User: The target is a bacterial DinB-like domain-containing protein: MNEVERILDQLKRAFEGNAWHGPAVEEVLADVTAEQAAAKPIPDAHSIWELTLHIAAWESAGTRRLRGDRAQLTPEEDYPPVTDTSEAAWQETRNHLERTHEEFQQEISKLQDSQLDEPVLESMSSVYRTLHGIIQHDLYHAGQIAILKKAF

The starting design is a 71-residue minibinder: DDDDDDDFFDADDSDDEFIQAIKRLLDAFDAEGGKASPASKERIRAIAEAAYEYFQGFNDELSARLRRYIQ

Computed backbone of the complex, before any changes:
């Protein structure tokens, strides 16, 4: 396996399952209802729904940066507001997250190992650090979601 | 270190925000002086137990505080 394939393996484990530590993003969300996702059991923390959108925003930012868009997220892009809290809207959020993850994997798969040490874009972190940073970010917020789920 | 990570990740205070949110939740609970409902007490206990498992070994001060609520 080349290094790009090893990075993809780690991303899939953090997101889909078989992470070395803790539940993956999809595993922690699998039994979350729209009501639970919208709730704020820790009032000053983001809800599960907000964290789900935030995870998607940063995988999308990864894809965008690999394509030449600096993706300097505004606060609203970073943590999109949740206004429709129906079960249908929650399912659409889940579908959006999965499509975003698939697109990110596809963009990573196009890389060659020689690109990994180069800045993702001018004056930014290397491609290597950007990709591993997003993998770490996925698991970090999956841990927060796991904590929030215990309130229910 | 001189790594410029601010332009590629969510604000590094995302962890600090979550920890601070937990601390404020515990502060509000303590301020109720034992008058919280049984449901509220159980919610605090469950959150504290989960956070303890998550932060133990990585944030000793927070972990020690969380232990007080697991009873």
């Amino acid at each position: 396996m080349n290094e790009v394939e090893r990075i993809l393996d780690q991303l899939k484990r953090a997101f889909e399952g078989n992470a070395w530590h803790g539940p993956a993003v999809e595993e922690v969300l699998a039994d979350v209802t729209a009501e639970q996702a919208a709730a704020k059991p820790i009032p000053d923390a983001h809800s599960i729904w907000e964290l789900t959108l935030h995870i998607a925003a940063w995988e999308s930012a990864g894809t965008r940066r690999l394509r030449g868009d600096r993706a300097q997220l505004t606060p609203e892009e970073d943590y999109p507001p949740v206004t429709d809290t129906s079960e249908a809207a929650w399912q659409e959020t889940r579908n959006h997250l999965e499509r975003t993850h698939e697109e990110f994997q596809q963009e990573i798969s196009k890389l060659q190992d020689s690109q990994l040490d180069e800045p993702v874009l001018e004056s930014m972190s290397s491609v290597y650090r950007t990709l591993h940073g997003i993998i770490q970010h996925d698991l970090y917020h999956a841990g927060q979601i796991a904590i929030l789920k215990k309130a229910f | 270190d001189d790594d410029d990570d601010d332009d590629f990740f969510d604000a590094d205070d995302s962890d600090d925000e979550f920890i601070q949110a937990i601390k404020r939740l515990l502060d509000a609970f303590d301020a109720e002086g034992g008058k919280a409902s049984p449901a509220s007490k159980e919610r605090i206990r469950a959150i504290a137990e989960a956070a303890y498992e998550y932060f133990q070994g990585f944030n000793d001060e927070l972990s020690a505080r969380l232990r007080r609520y697991i009873q």

Where do they meet?

Advisor: The binder's two helices and leading loop lie against target helices bearing W58, R65 and G133 through A151, and target loops including P41 through A45. Every structure here is modelled, and every verdict on binding is a prediction drawn from those models, not a measurement.

User: Binder F9 touches target G133, S14 hydrogen-bonds to target Y79, and A21 and R24 meet target D44, R24 through a salt bridge. What does F9T/S14E/A21V/R24E do to affinity?

Advisor: It sharply lowers predicted affinity. No reliable pose emerges, though E24 could plausibly repel target D44.

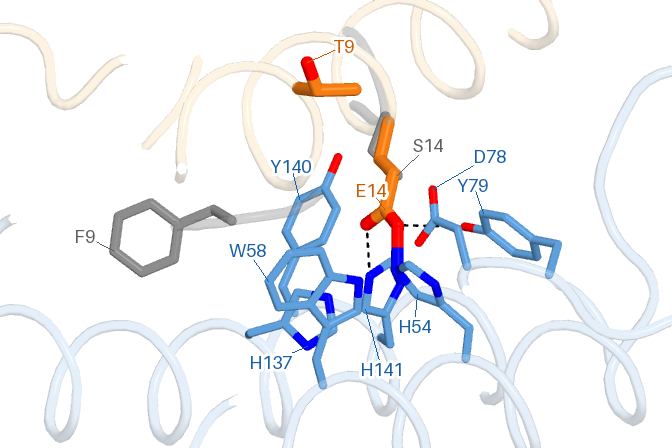
S14E and F9T near target W58, Y79 and H137, with old side chains gray, new ones orange and target residues blue. The close-ups each come from a single predicted structure, whose polar contacts are dashed; the text follows the consensus of the predictions, so the two can differ.

User: Binder R43 hydrogen-bonds to target P41's backbone, and I47 rests against target I42 and A151. Is F9M/A21S/R43K/I47F likely to gain or lose affinity?

Advisor: It is predicted to lose a great deal. K43 drops that bond, and binder A50 leaves target I147 as F47 reaches it. The larger ring may wedge the helix away.

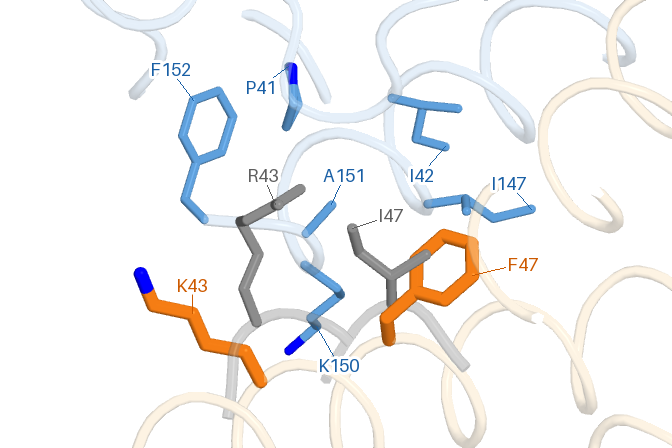
I47F and R43K near target P41, I42 and A151.

User: Binder D5 has no steady partner, F8 and E17 graze the target, and A51 contacts target I147. Does D5N/F8R/E17M/A51I impair binding?

Advisor: Yes, severely, in the prediction. R8 sits near target R129, suggesting repulsion. I51 keeps target I147, but binder A50 loses it, perhaps through crowding.

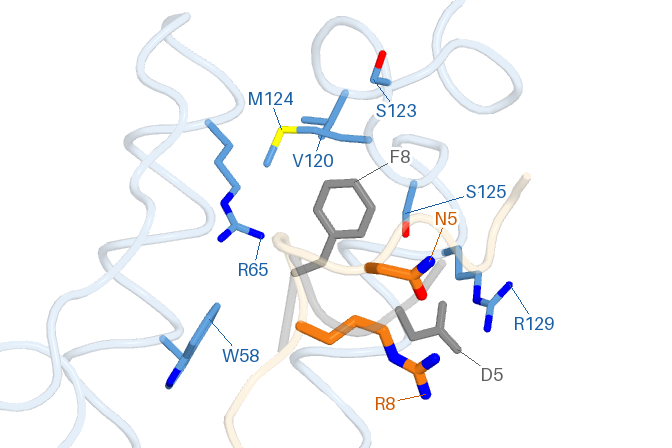
F8R and D5N near target R65 and R129.

User: Binder L25 touches target I42, Y54 hydrogen-bonds to target Y140's backbone, and A46 and F55 make glancing contact. Does L25Q/A46W/Y54F/F55L make a better or worse binder?

Advisor: A worse one, as modelled. The pose shifts, Q25 leaves target I42, and binder R43 and I47 lose target A151. Bulky W46 now covers both target residues and may displace its neighbours.

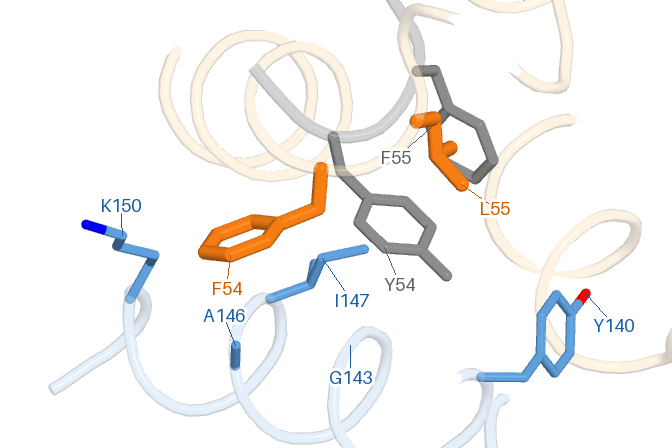
Y54F and F55L near target Y140 and I147.

User: Binder D7's backbone bonds to target R65, and F18 nestles among target A45, Q144, I147 and L148. What does D7E/F18Y/R43E do?

Advisor: Predicted affinity falls steeply. Y18 bonds to target Q144's backbone but loses I147 and L148, while E7 and E43 largely disengage. One new bond apparently cannot cover those losses.

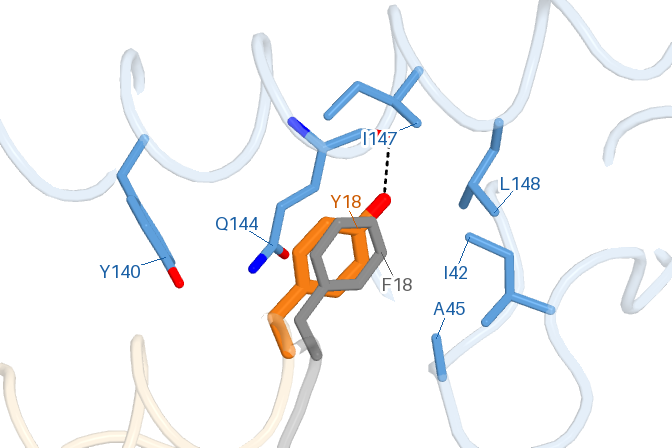
F18Y near target A45, Q144 and I147.

User: Binder A50 lies against target I147 and K150. Assess whether F9Y/L25T/A50L gains or loses affinity.

Advisor: A large loss is expected. T25 only brushes target I42. L50 adds target A146, but binder A51 loses target I147, so leucine may prop the helices apart.

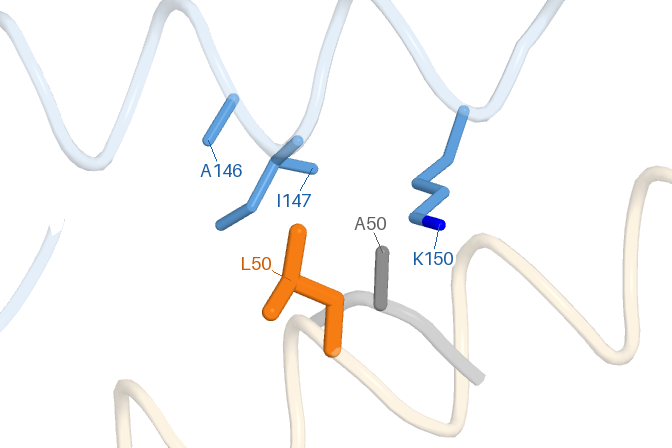
A50L near target A146, I147 and K150.

User: Binder F8 skims target W58 and R65, and A21 sits against target D44 and A45. Does F8Y/A21V/R43I/I47W impair binding?

Advisor: Yes, predicted binding is far weaker. With no dependable pose, crowding by V21 or W47 is only a guess.

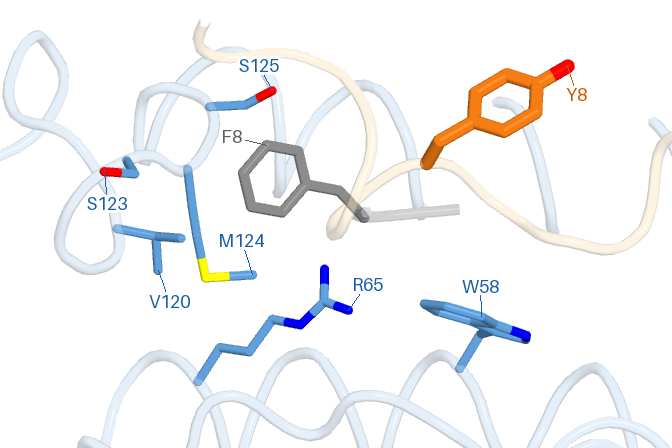
F8Y near target W58 and R65.

User: Binder D15 both hydrogen-bonds to and leans on target Y140. Is F8L/D15N/F18W better or worse?

Advisor: Worse, by prediction. N15 keeps the bonds but loses the packing, and binder A51 leaves target I147. W18 retains phenylalanine's partners, so its extra bulk seems to add little.

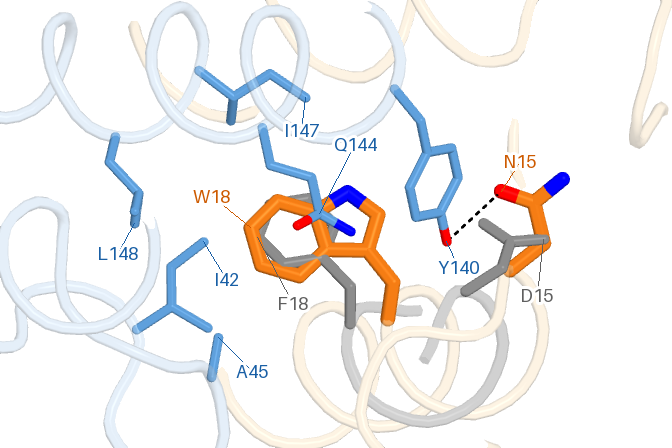
F18W and D15N near target Y140, Q144 and I147.

User: Binder D4 lightly touches target S125. What does D4Y/D15N/F18M do to affinity?

Advisor: It lowers predicted affinity. Y4 and N15 have no steady partners, and M18 loses target I147 and L148. Flexible methionine probably fills this hollow less well than a ring.

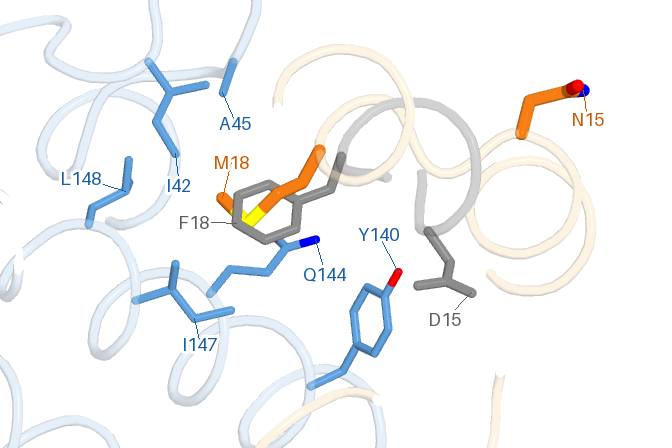
F18M and D15N near target Y140, I147 and L148.

User: Binder R24 pairs with target D44. Is F9I/F18H/R24P likely to gain or lose?

Advisor: It is predicted to lose heavily, with no trustworthy pose. Proline cannot form that salt bridge and may disrupt the binder's first helix.

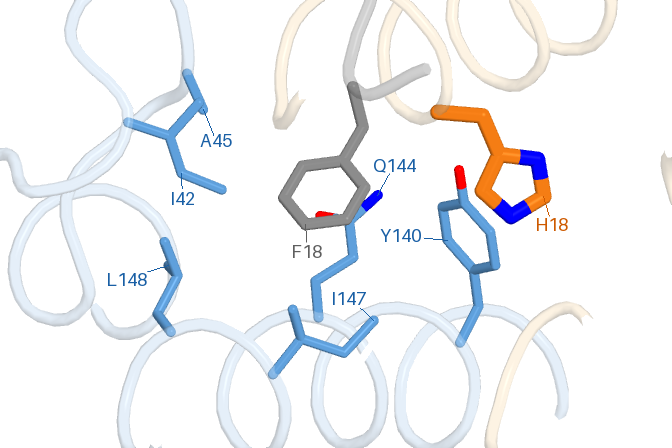
F18H, laid onto the earlier pose, near target Q144 and I147.

User: Binder D5 is unengaged, F18 fills its hollow, and F55 grazes target I147. Does D5Q/F18N/F55M impair binding?

Advisor: No, predicted binding stays about level, so the starting design stands. In a shifted pose, N18 bonds to target H46's backbone, M55 covers target Y140, G143 and I147, and binder D16 replaces D15 at target Y140. These contacts may offset the lost ring.

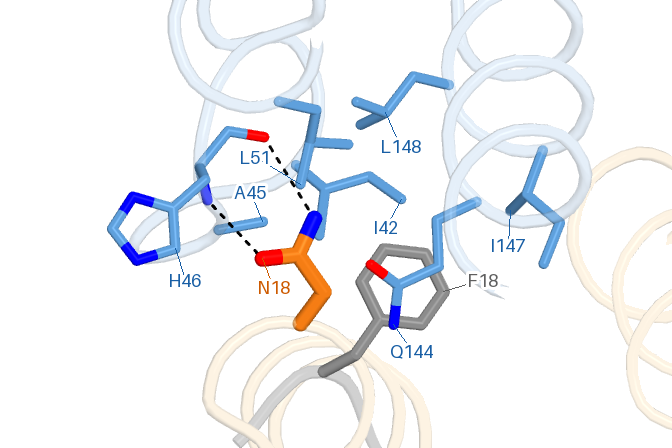
F18N near target A45, H46 and Q144.

User: Binder S14 bonds to target Y79, L25 touches target I42, and Y54 bonds to target Y140's backbone. Is S14D/L25Y/Y54F better or worse?

Advisor: Better, as modelled, and it becomes the best design so far. D14 has no steady partner, Y25 keeps target I42, and F54 lies on target Y140, G143 and I147. Ring packing may help, but Y54F also appeared in a weaker mutant, and no substitution is isolated.

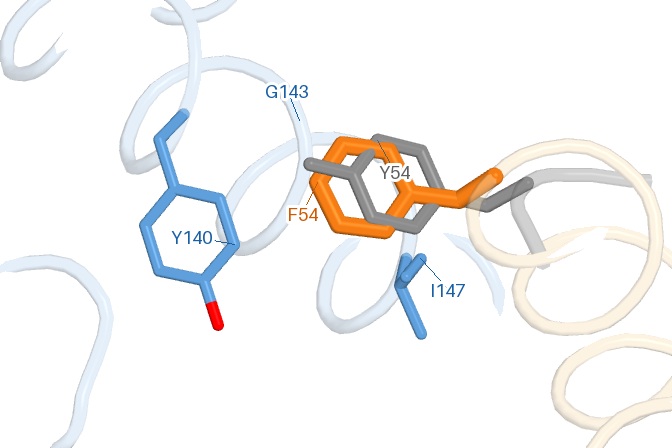
Y54F near target Y140, G143 and I147.

User: In this design, binder F8 contacts target W58, G133 and I134. What does F8Q/F18Q/A21Y/A50L do?

Advisor: It greatly lowers predicted affinity and leaves no reliable pose. Removing two rings while enlarging two close-fitting alanines probably spoils the fit.

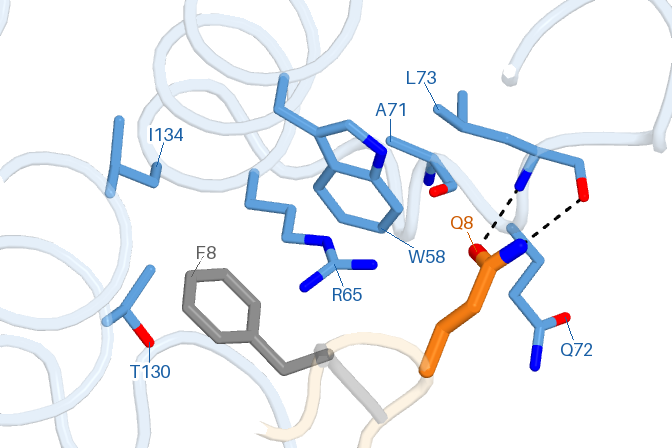
F8Q near target W58 and I134.

User: Binder F9 is now unengaged, A21 still meets target D44 and A45, and A46 grazes target K150. Does F9L/A21M/A46G gain or lose?

Advisor: The prediction is a large loss. M21 enters the hollow by target Q144 and I147, apparently pushing binder F18 toward target Y140, and the pose shifts. Glycine may also loosen the second helix.

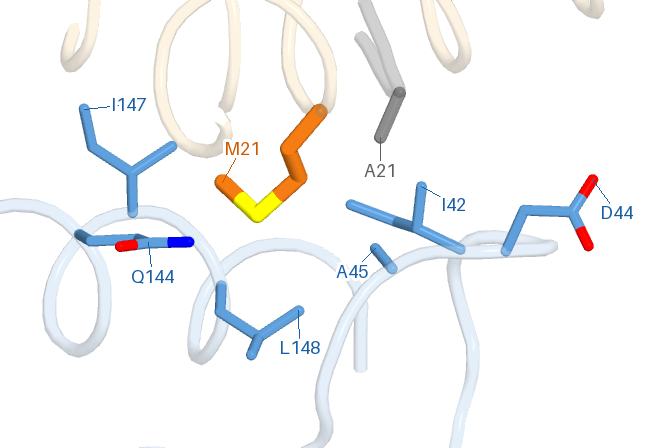
A21M near target A45, Q144 and I147.

User: Binder Y25 rests on target I42. Does A21Q/Y25L/A46P impair binding?

Advisor: Yes, modelled binding suffers badly. Q21 bonds to target D44's backbone, but L25 scarcely reaches target I42, and binder R24, R43 and I47 lose packing. Glutamine may crowd the target loop, and proline may distort the binder helix.

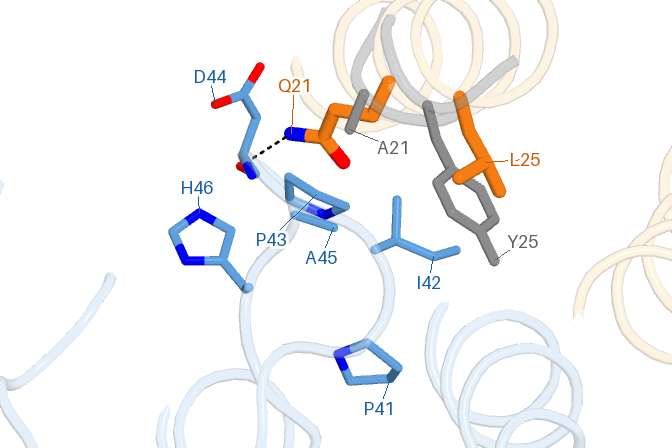
A21Q and Y25L near target I42, D44 and A45.

User: Binder F8 contacts target W58, G133 and I134, while A11, D13 and F58 have no steady partners. Is F8E/A11L/D13R/F58R better or worse?

Advisor: It is predicted to be better, and all four carry forward into the best design so far. The pose shifts: E8 mostly withdraws, binder F9 takes over target W58 and I134, and L11 lies against target H137 and Y140. R13 and R58 contribute little contact. The new hydrophobic packing plausibly explains the gain.

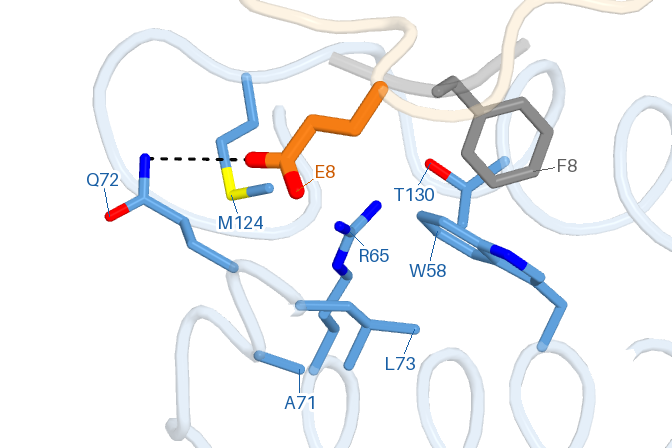
F8E near target W58 and R65.

User: Binder E8 grazes target W58, F18 holds its hollow, R43 touches target A151, and A50 meets target I147 and K150. What does E8W/F18Q/R43L/A50K do?

Advisor: Predicted affinity drops sharply, and the pose is uncertain. K50 could bring both bulk and like charge beside target K150.

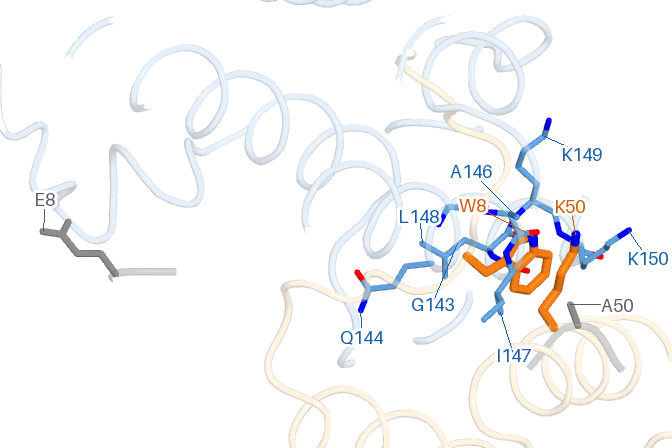
E8W and A50K, laid onto the earlier pose, with target I147 and K150.

User: Binder D7 brushes target S125, and A46 and A50 touch target K150. Is D7Y/A46L/A50V likely to gain or lose?

Advisor: It is expected to lose affinity. Y7 reaches target R65, Q72 and M124, and V50 adds target A146, but binder I47 leaves target I42. Larger side chains may unseat the second helix.

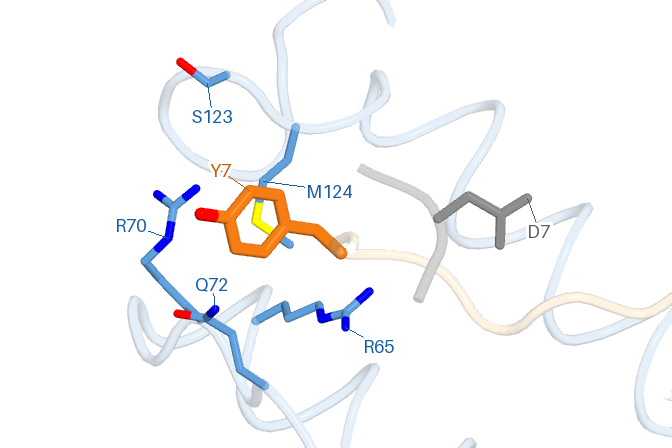
D7Y near target R65, Q72 and M124, with the old binder laid onto the new pose.

User: Binder D14 now hydrogen-bonds to target Y79 and H141, and F54 covers target Y140, G143 and I147. Does E8F/D14S/A21Q/F54Y impair binding?

Advisor: Yes, predicted binding is much weaker. F8 finds no steady partner, S14 trades both bonds for one to target Y140, and Y54 loses target Y140. Those losses and the larger Q21 may all contribute.

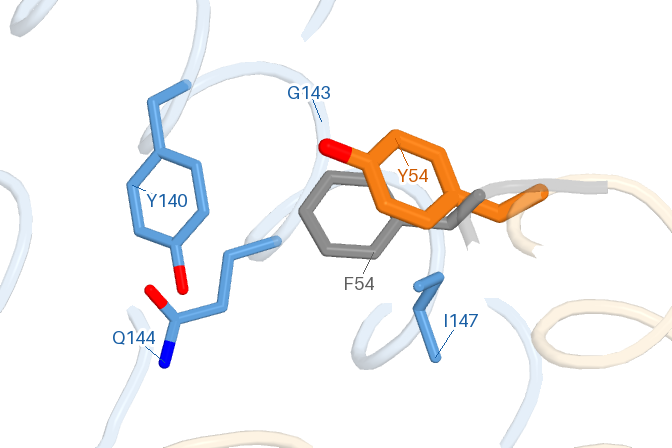
F54Y near target Y140, G143 and I147.

User: Which design is best overall?

Advisor: The one combining S14D/L25Y/Y54F with F8E/A11L/D13R/F58R, which has a confident modelled interface and is predicted to bind far better than the start: DDDDDDDEFDLDRDDDEFIQAIKRYLDAFDAEGGKASPASKERIRAIAEAAYEFFQGRNDELSARLRRYIQ

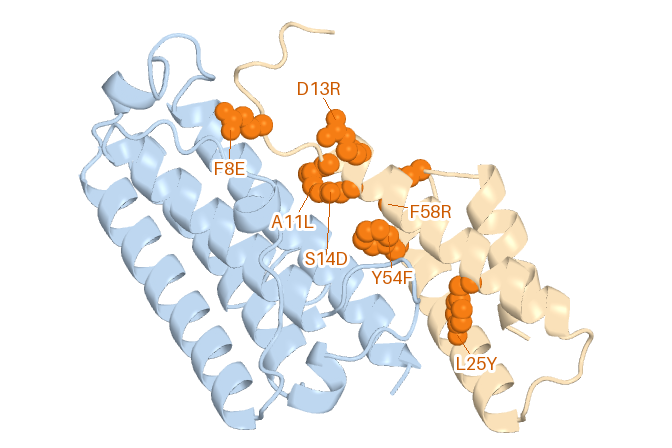
The final complex, target pale blue and binder pale orange, with changed side chains as orange spheres.

User: What does this target want from a binder?

Advisor: The predictions favor hydrophobic packing along the target helix: binder F9 by target W58 and I134, L11 by target H137 and Y140, and F18 and F54 by target I147. Binder Y25 and I47 cover target I42. Position 18 allows an exception, as asparagine holds level in a rearranged mutant.

They favor binder aspartates at 14 and 15, bonding to target Y79, H141 and Y140, with R24 pairing with target D44 and R43 against target A151. Alanine suits binder positions 21, 46, 50 and 51, where the surfaces run close.

They disfavor enlarging those alanines, replacing binder F9 or R43, putting proline in the helices, and placing like charges together. Since every mutant combines substitutions, these preferences are inferred rather than isolated.